Interviewer: The target is a HEPN domain-containing protein from Gammaproteobacteria: MQDIRGELETYQKIDIAMEYLNLALREYISDKNMFSVIHLAGAAEELLGKIVSINKNESALERARHWLRSWYGIIGKDTPLNTHLNKHILNIKNGIKHINDSGDLEIELDLNSEAKKVIHRAIENFNQIPQLDTSEELLAYYQHKKV

The starting minibinder is: GTVDLKVITYIPLSTDIERLFDFHQDAHAESFFIALGVLGSENSNEIRVKVDMSPDEERDKIAIHIRIRFSAENEDKADELADEVRDYVKERFN

The predicted pose of the binder on its target:
């Protein structure tokens, strides 16, 4: 009897995260599909960040929050994160995924800057996971940034 | 052995938030390439860079902690490579 039924296969989420990150890096370098870059890099950031937290380390997002809160507290701005800070951490990534009402049909952003920020957080998480290999896309991204 | 080195550099406490973000990204990328240049391009899997920030109110600065981790063949070689990477990173950011 032929077993031609579809079979479930097991995949490692860390490999899925790296696929997302590498595709985001390729598209970013090509200056194409920047909203897709933000989405893919954001998904990679989340997955890799969870792995970092499972390993009892602080994710890039946690470190950014601690750093910003501490810094604002010192320079005399001891209020919680303002709208400007939220734009720098997560609001753009979340805003391109959801429409809450008719007043929420548009989004304003510096697209290239936002893509870089999300990519950087994903890379920070990658760097905290020693078993991962440095991809050709990551090397190309570092060289792209360097020029 | 594993090398784990740190370089501290400073920028004004009042640094604009966007410039701070850019500096953080540059510190990360440039430190990676400094280490890669010292170790050789085939060692890219062995290099990890982490950049942390902390306020230093006494200096009126933000302390930027650049941590670089990599593997070396033996402990004598590790010390030599660590000193070389540290010196280059200090020169770049000072």
């Amino acid at each position: 009897m032929q077993d031609i039924r579809g079979e479930l296969e097991t995949y490692q989420k860390i490999d899925i995260a790296m696929e997302y990150l590498n595709l985001a890096l390729r598209e970013y370098i090509s200056d194409k599909n920047m909203f897709s870059v933000i989405h893919l890099a954001g998904a990679a950031e989340e997955l890799l960040g969870k792995i970092v937290s499972i390993n009892k380390n602080e994710s890039a997002l946690e470190r950014a929050r601690h750093w910003l809160r501490s810094w604002y507290g010192i320079i005399g701005k001891d209020t919680p994160l303002n709208t400007h800070l939220n734009k720098h951490i997560l609001n753009i990534k979340n805003g391109i995924k959801h429409i809450n009402d008719s007043g929420d049909l548009e989004i304003e952003l510096d697209l290239n800057s936002e893509a870089k920020k999300v990519i950087h957080r994903a890379i920070e998480n990658f760097n905290q996971i020693p078993q991962l290999d440095t991809s050709e896309e990551l090397l190309a991204y570092y060289q792209h940034k360097k020029v | 052995g594993t090398v784990d080195l740190k370089v501290i550099t400073y920028i004004p406490l009042s640094t604009d938030i966007e410039r701070l973000f850019d500096f953080h990204q540059d510190a990360h990328a440039e430190s990676f390439f400094i280490a890669l240049g010292v170790l050789g391009s085939e060692n890219s899997n062995e290099i990890r860079v982490k950049v942390d920030m902390s306020p230093d109110e006494e200096r009126d600065k933000i302390a930027i902690h650049i941590r670089i981790r990599f593997s070396a063949e033996n402990e004598d070689k590790a010390d030599e490579l660590a000193d070389e990477v540290r010196d280059y990173v200090k020169e770049r950011f000072n």

Designer: Every structure and binding effect we discuss is a computational prediction, not a measurement.

Interviewer: The first step is N45L, in binder helix 2. N45 touches target D133 and hydrogen-bonds to the T134 backbone. Suppose leucine were there. Would the binder be poorer?

Designer: Yes, it is predicted to be poorer, so the starting design remains our template, the best so far. Leucine finds no stable partner and the pose shifts, probably because its side chain cannot supply that hydrogen bond.

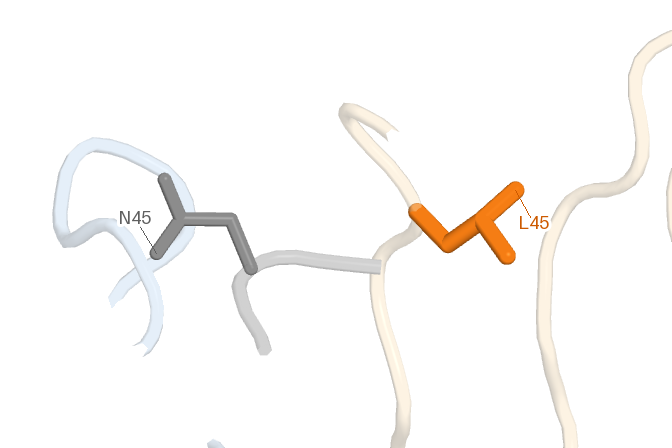
N45L, with the old binder overlaid on the new pose, the old side chain gray and the new orange; target residues, blue elsewhere, are too distant to draw. Each close-up shows one of several predicted models, with close polar atoms joined by dashes; some don't hold up in repeat predictions, and the text doesn't count them.

Interviewer: Binder R67, on strand 3, has no consistent target contact. Does R67T weaken binding?

Designer: Yes, predicted binding is far weaker, and the variant cannot be placed reliably on the target. The contacts do not explain why. R67 stays.

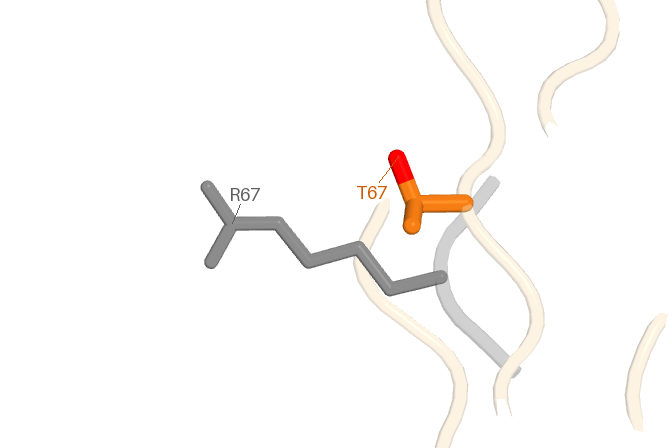
R67T, with no target residue near enough to draw.

Interviewer: Next come A29V and F33H in binder helix 1, with K50D on strand 2. A29 touches target Y142, F33 touches Y142 and Q143, and K50 lies against R63. True or false: these substitutions would cost some binding.

Designer: False; predicted binding improves, and this becomes the template. V29 meets target K145, H33 hydrogen-bonds to the Y142 backbone, and D50 forms a salt bridge with R63. Turning charge repulsion into attraction plausibly helps, though this step isolates none of the three.

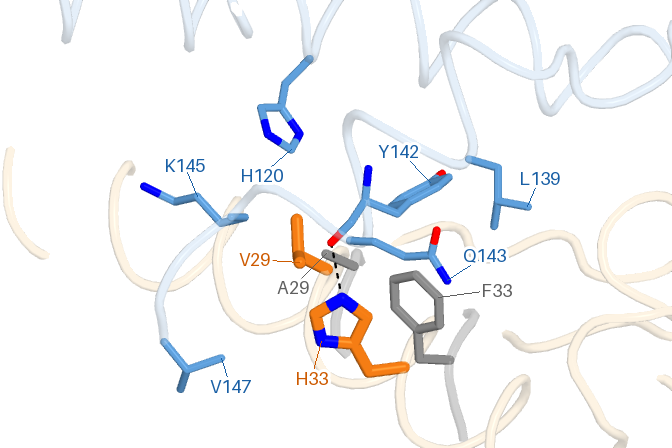
F33H and A29V, with target H120, L139, Y142, Q143 and K145.

Interviewer: Binder F21, in helix 1, rests against target K117. True or false: with F21K, the design no longer binds as well as the template.

Designer: True, it is expected to bind less well, so F21 stays. The lysine lies against target W67, and binder E18 loses its salt bridge to K117. A positive charge may be unwelcome beside that target lysine.

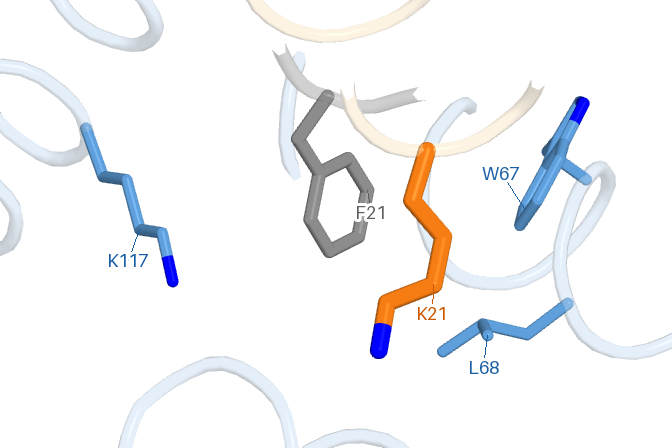
F21K, with target W67, L68 and K117.

Interviewer: Further along that helix, F32 contacts target L139 and Y142. Would F32Y make a poorer binder?

Designer: Yes, a far poorer one in the prediction, and it is dropped. The pose shifts, leaving the tyrosine only grazing target N127 and Y142. Its added hydroxyl may be hard to accommodate against a nonpolar patch.

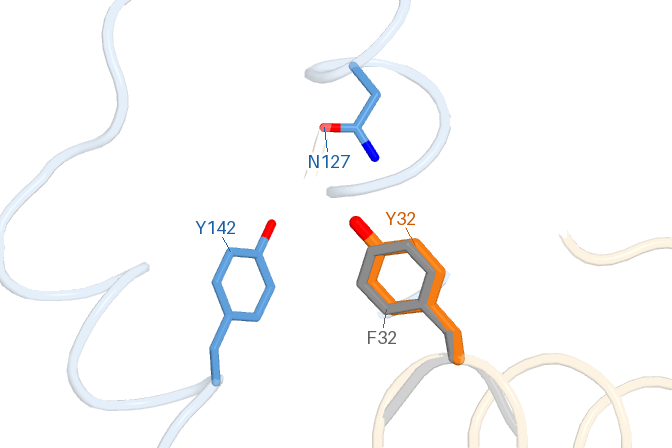
F32Y, with target N127 and Y142 and the old binder overlaid on the new pose.

Interviewer: Binder N45 hydrogen-bonds to the target's T134 backbone, D50 pairs with R63, and S54, on strand 2, brushes W67. Do N45D, D50K and S54V together weaken binding?

Designer: Yes, computed binding is far weaker, with no dependable pose, so the template stands. Lysine could restore the repulsion with target R63, and aspartate could repel target D133, but the blame cannot be apportioned.

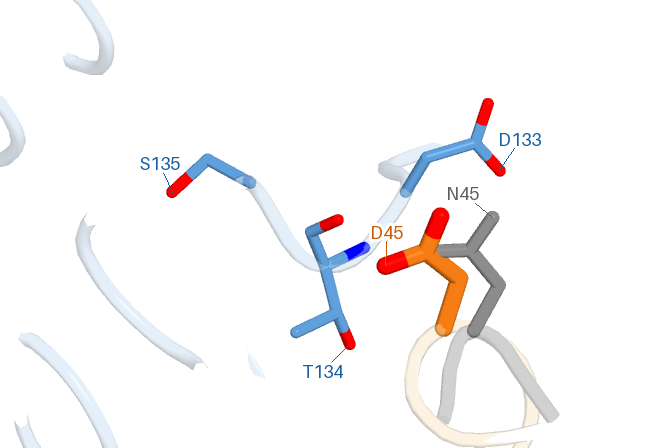
N45D, with target D133, T134 and S135 and the variant overlaid on the earlier pose.

Interviewer: Now L36W, P55L and I62W. In binder helix 1, L36 skims target L139 and Q143. On strand 2, P55 contacts target W67, S70 and I74, and on strand 3, I62 touches W67. True or false: the trio would cost binding.

Designer: True, some binding is predicted to be lost, and none is kept. The binder sits differently, with W36 against target Y141 and Y142, W62 against W71, I74 and I75, and L55 without a lasting partner. The added bulk may not fit the earlier arrangement.

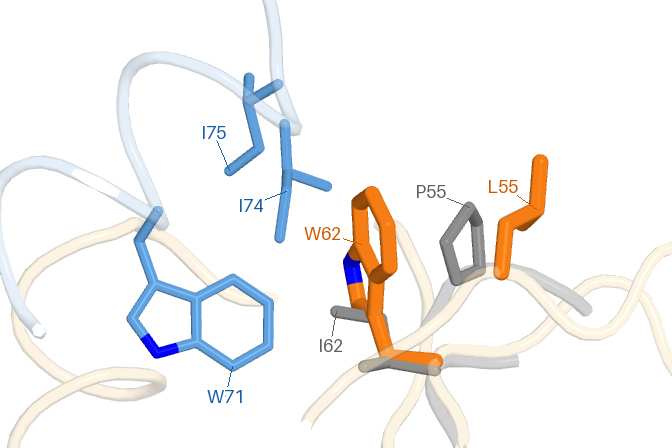
I62W and P55L, with target W71, I74 and I75 and the old binder overlaid on the new pose.

Interviewer: Binder H24, in helix 1, hydrogen-bonds to target E124. True or false: with H24F, binding falls short of the template's.

Designer: True, modelled binding is weaker, so H24 stays. Phenylalanine cannot make that bond and settles against target W67, which binder P55 and I62 stop touching. It may simply displace useful packing.

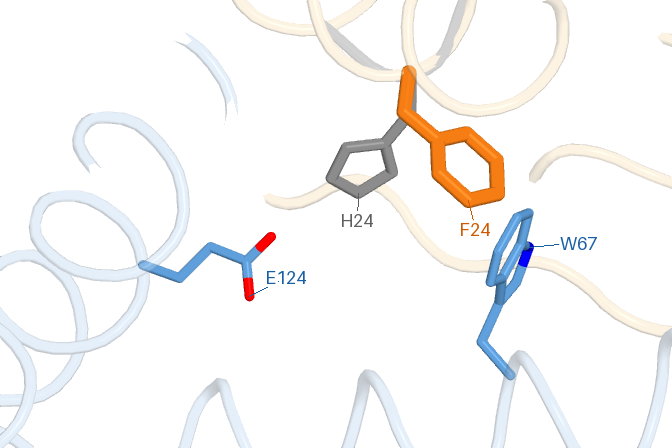
H24F, with target W67 and E124.

Interviewer: Suppose P55M replaced the binder proline that lies against target W67, S70 and I74. Would the binder be poorer?

Designer: Yes, poorer by prediction, and proline is retained. Methionine keeps only I74, and the pose shifts. The compact, rigid ring probably fits this target helix better than a flexible chain does.

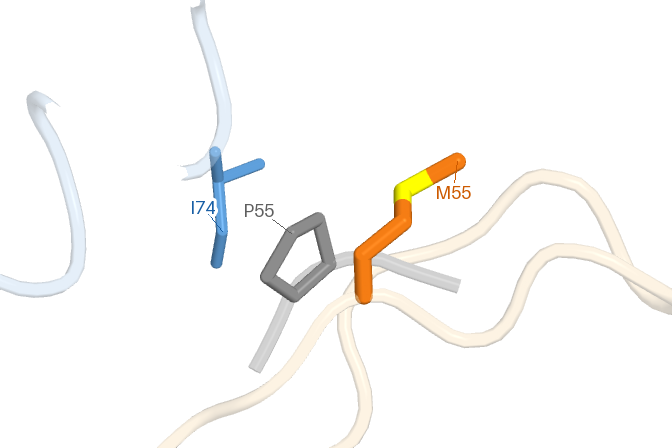
P55M, with target I74 and the old binder overlaid on the new pose.

Interviewer: E57, in a binder loop, also touches target I74. Does E57Q weaken binding?

Designer: No, predicted binding is about unchanged, and the template keeps E57. Glutamine touches I74 too, suggesting that this contact does not need the charge.

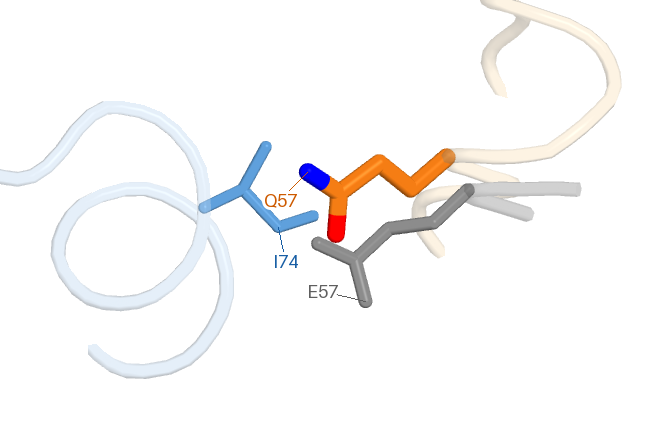
E57Q, with target I74.

Interviewer: Binder R48, on strand 2, hydrogen-bonds to the backbone of target F126 and L132 and lies against F126 and N127. True or false: R48P would cost binding.

Designer: True, the predicted loss is large, so R48 stays. Proline holds no stable contact, and the pose moves. It lacks arginine's reach and hydrogen-bond donors, and may also distort the strand.

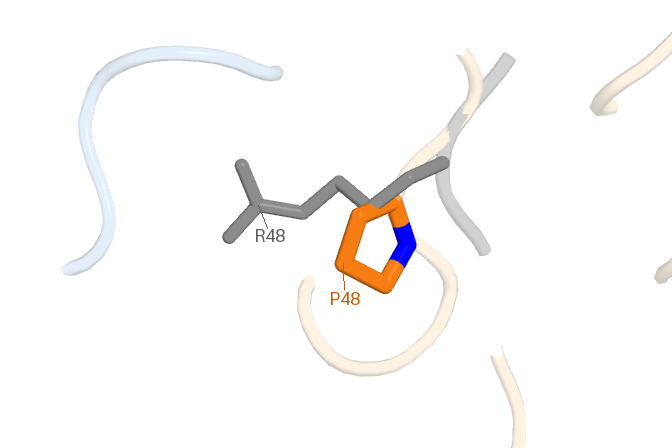
R48P, with the old binder overlaid on the new pose and no target residue near enough to draw.

Interviewer: Binder H33 hydrogen-bonds to the target's Y142 backbone. True or false: with H33F, restoring the starting residue, the design no longer binds as well as the template.

Designer: False; it is predicted to bind better and becomes the template. In a shifted pose, F33 nestles among target L138, Y141, Y142 and K145. This largely hydrophobic patch seems to reward a nonpolar ring over a hydrogen bond. The earlier gain therefore probably came from A29V, K50D or both.

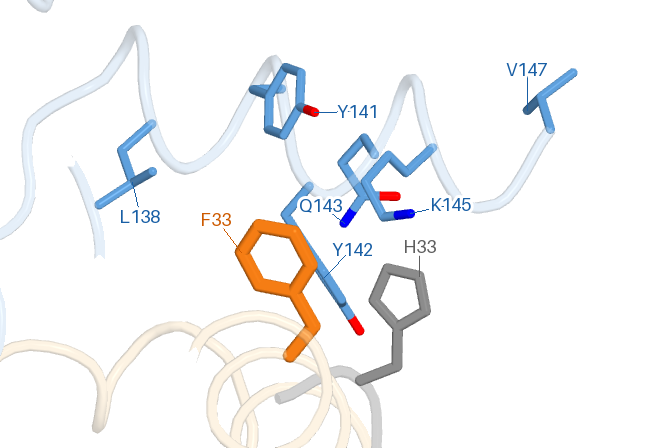
H33F, with target L138, Y141, Y142 and K145.

Interviewer: Binder V29 now sits against target H120 and I123. Suppose V29Y were present. Would the binder be poorer?

Designer: Yes, it is computed to be poorer, so V29 stays. Tyrosine hydrogen-bonds to target R63 and E124 and touches H120 and R121. But the pose shifts, and binder D26 and H28 lose their hydrogen bonds to target H120 and N127. The large ring may make its contacts at its neighbours' expense.

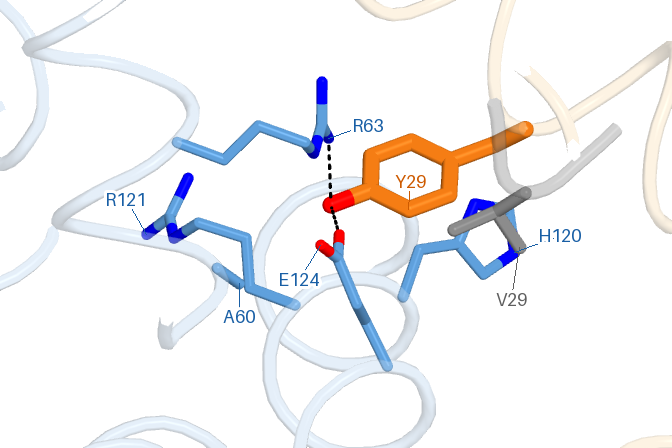
V29Y, with target R63, H120, R121 and E124 and the old binder overlaid on the new pose.

Interviewer: The backbone of G37, in binder helix 1, hydrogen-bonds to target Y142. Does G37L weaken binding?

Designer: Yes, the prediction is weaker binding, and glycine remains. Leucine makes no lasting contact, and binder F33 loses target L138. Having no side chain probably lets the helix approach closely here.

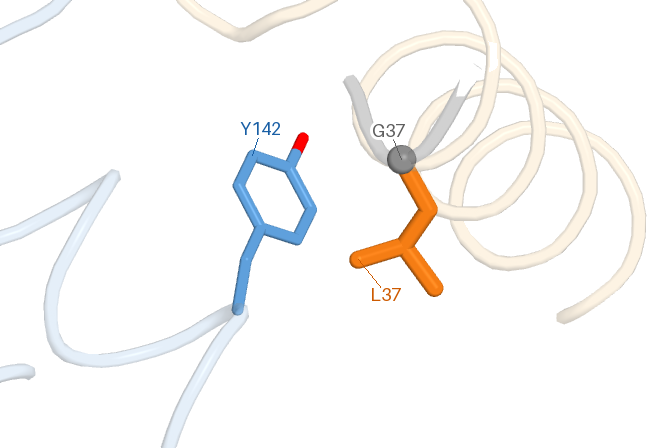
G37L, with target Y142.

Interviewer: Its neighbour L36 now leans on target Y142. True or false: L36I would cost binding.

Designer: True, and the expected loss is large, so L36 stays. Isoleucine only brushes target T134 and L139, while binder G37 loses its bond to Y142. Branching next to the backbone may spoil the fit, even at the same size.

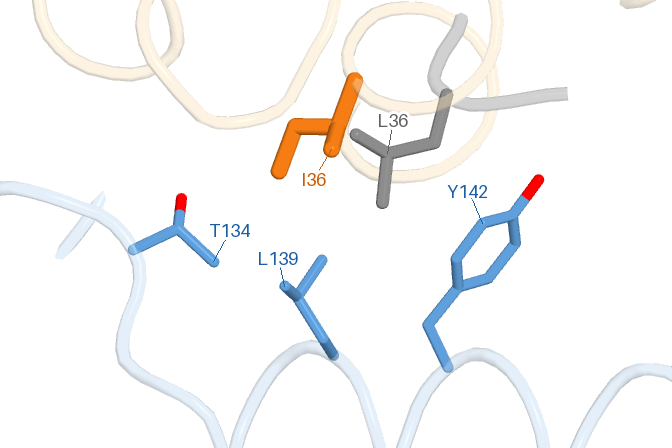
L36I, with target T134, L139 and Y142.

Interviewer: Consider H24Y, H28N and R48P. Binder H24 touches target R63, A64 and W67. H28, on the same helix, touches target E124 and hydrogen-bonds to N127. R48 touches N127 and bonds to the target's P130 backbone. True or false: this variant binds less well than the template.

Designer: True, as modelled, and the template stands. Y24 keeps the same partners, N28 retains only E124, and P48 has no steady partner. Losing contacts around target N127 is a likely cause. R48P was harmful alone on an earlier template, but its share here is unknown.

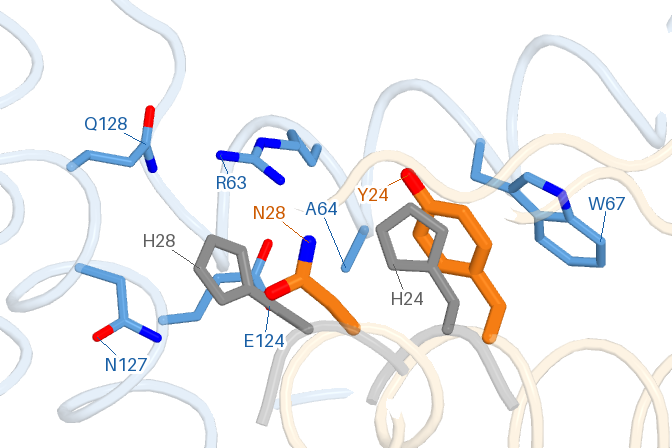
H24Y and H28N, with target R63, A64, W67, E124 and N127.

Interviewer: Binder E30, in helix 1, forms a salt bridge with target K145. Suppose E30Y were present. Would the binder be poorer?

Designer: No, it is predicted to be better, and it becomes the template. Tyrosine gives up the salt bridge and rests against target H120. Packing between rings may be worth more than a charge pair that competes with water.

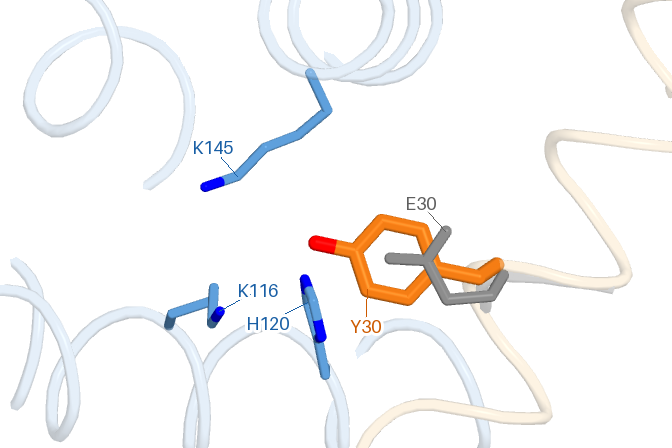
E30Y, with target K116, H120 and K145.

Interviewer: Binder Q25, in helix 1, touches target K117; S41, in helix 2, grazes L139; and D50 pairs with R63. Do Q25D, S41W and D50E weaken binding?

Designer: Yes, predicted binding is far weaker, and all three are discarded. No reliable pose emerges. Tryptophan might crowd target L139, but there are no contacts to establish a cause.

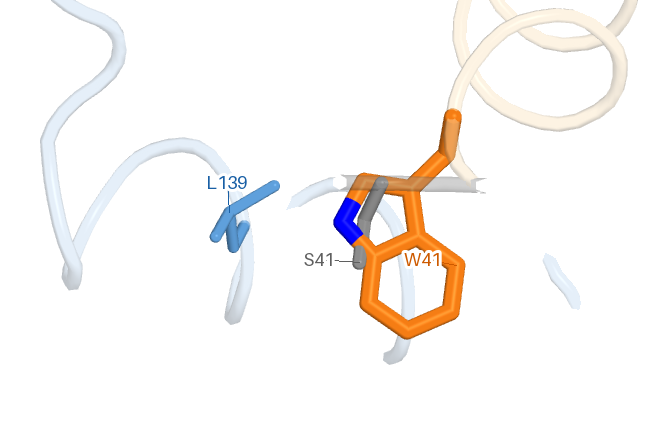
S41W, with target L139 and the variant overlaid on the earlier pose.

Interviewer: Which design is best overall?

Designer: The one carrying A29V, E30Y and K50D, predicted to bind far better than the start: GTVDLKVITYIPLSTDIERLFDFHQDAHVYSFFIALGVLGSENSNEIRVDVDMSPDEERDKIAIHIRIRFSAENEDKADELADEVRDYVKERFN

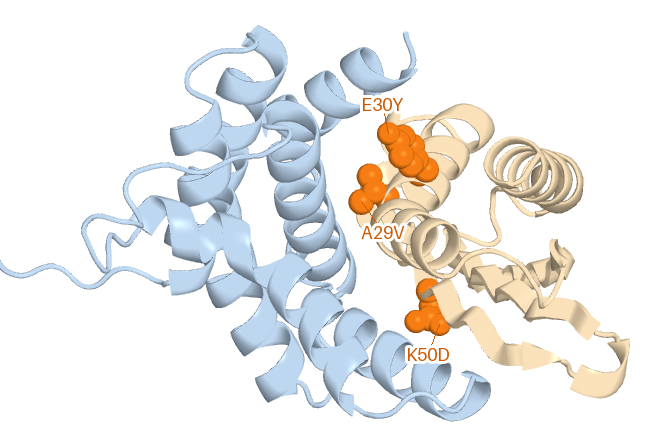
The final complex, with the target pale blue, the binder pale orange and side chains that differ from the start as orange spheres.

Interviewer: What does this target want from a binder?

Designer: The predictions favor a helix with hydrophobic packing at both ends. Binder I17, L20 and F21 cover the region around target W67 and W71, while F33 and L36 meet Y142, with glycine at 37 allowing a close approach. Between them, the binder does best with histidines at 24 and 28, and with compact V29 and aromatic Y30 against target H120.

Outside that helix, they favor binder N45 and R48 for hydrogen bonds to the target backbone, proline at 55 against target I74, and probably aspartate at 50 opposite target R63, although that substitution is never tested alone.

They disfavor lysine at binder position 21, phenylalanine at 24, tyrosine at 29 or 32, isoleucine at 36, proline at 48 and threonine at 67. Even a conservative substitution, or one with no target contact, can carry a large predicted cost.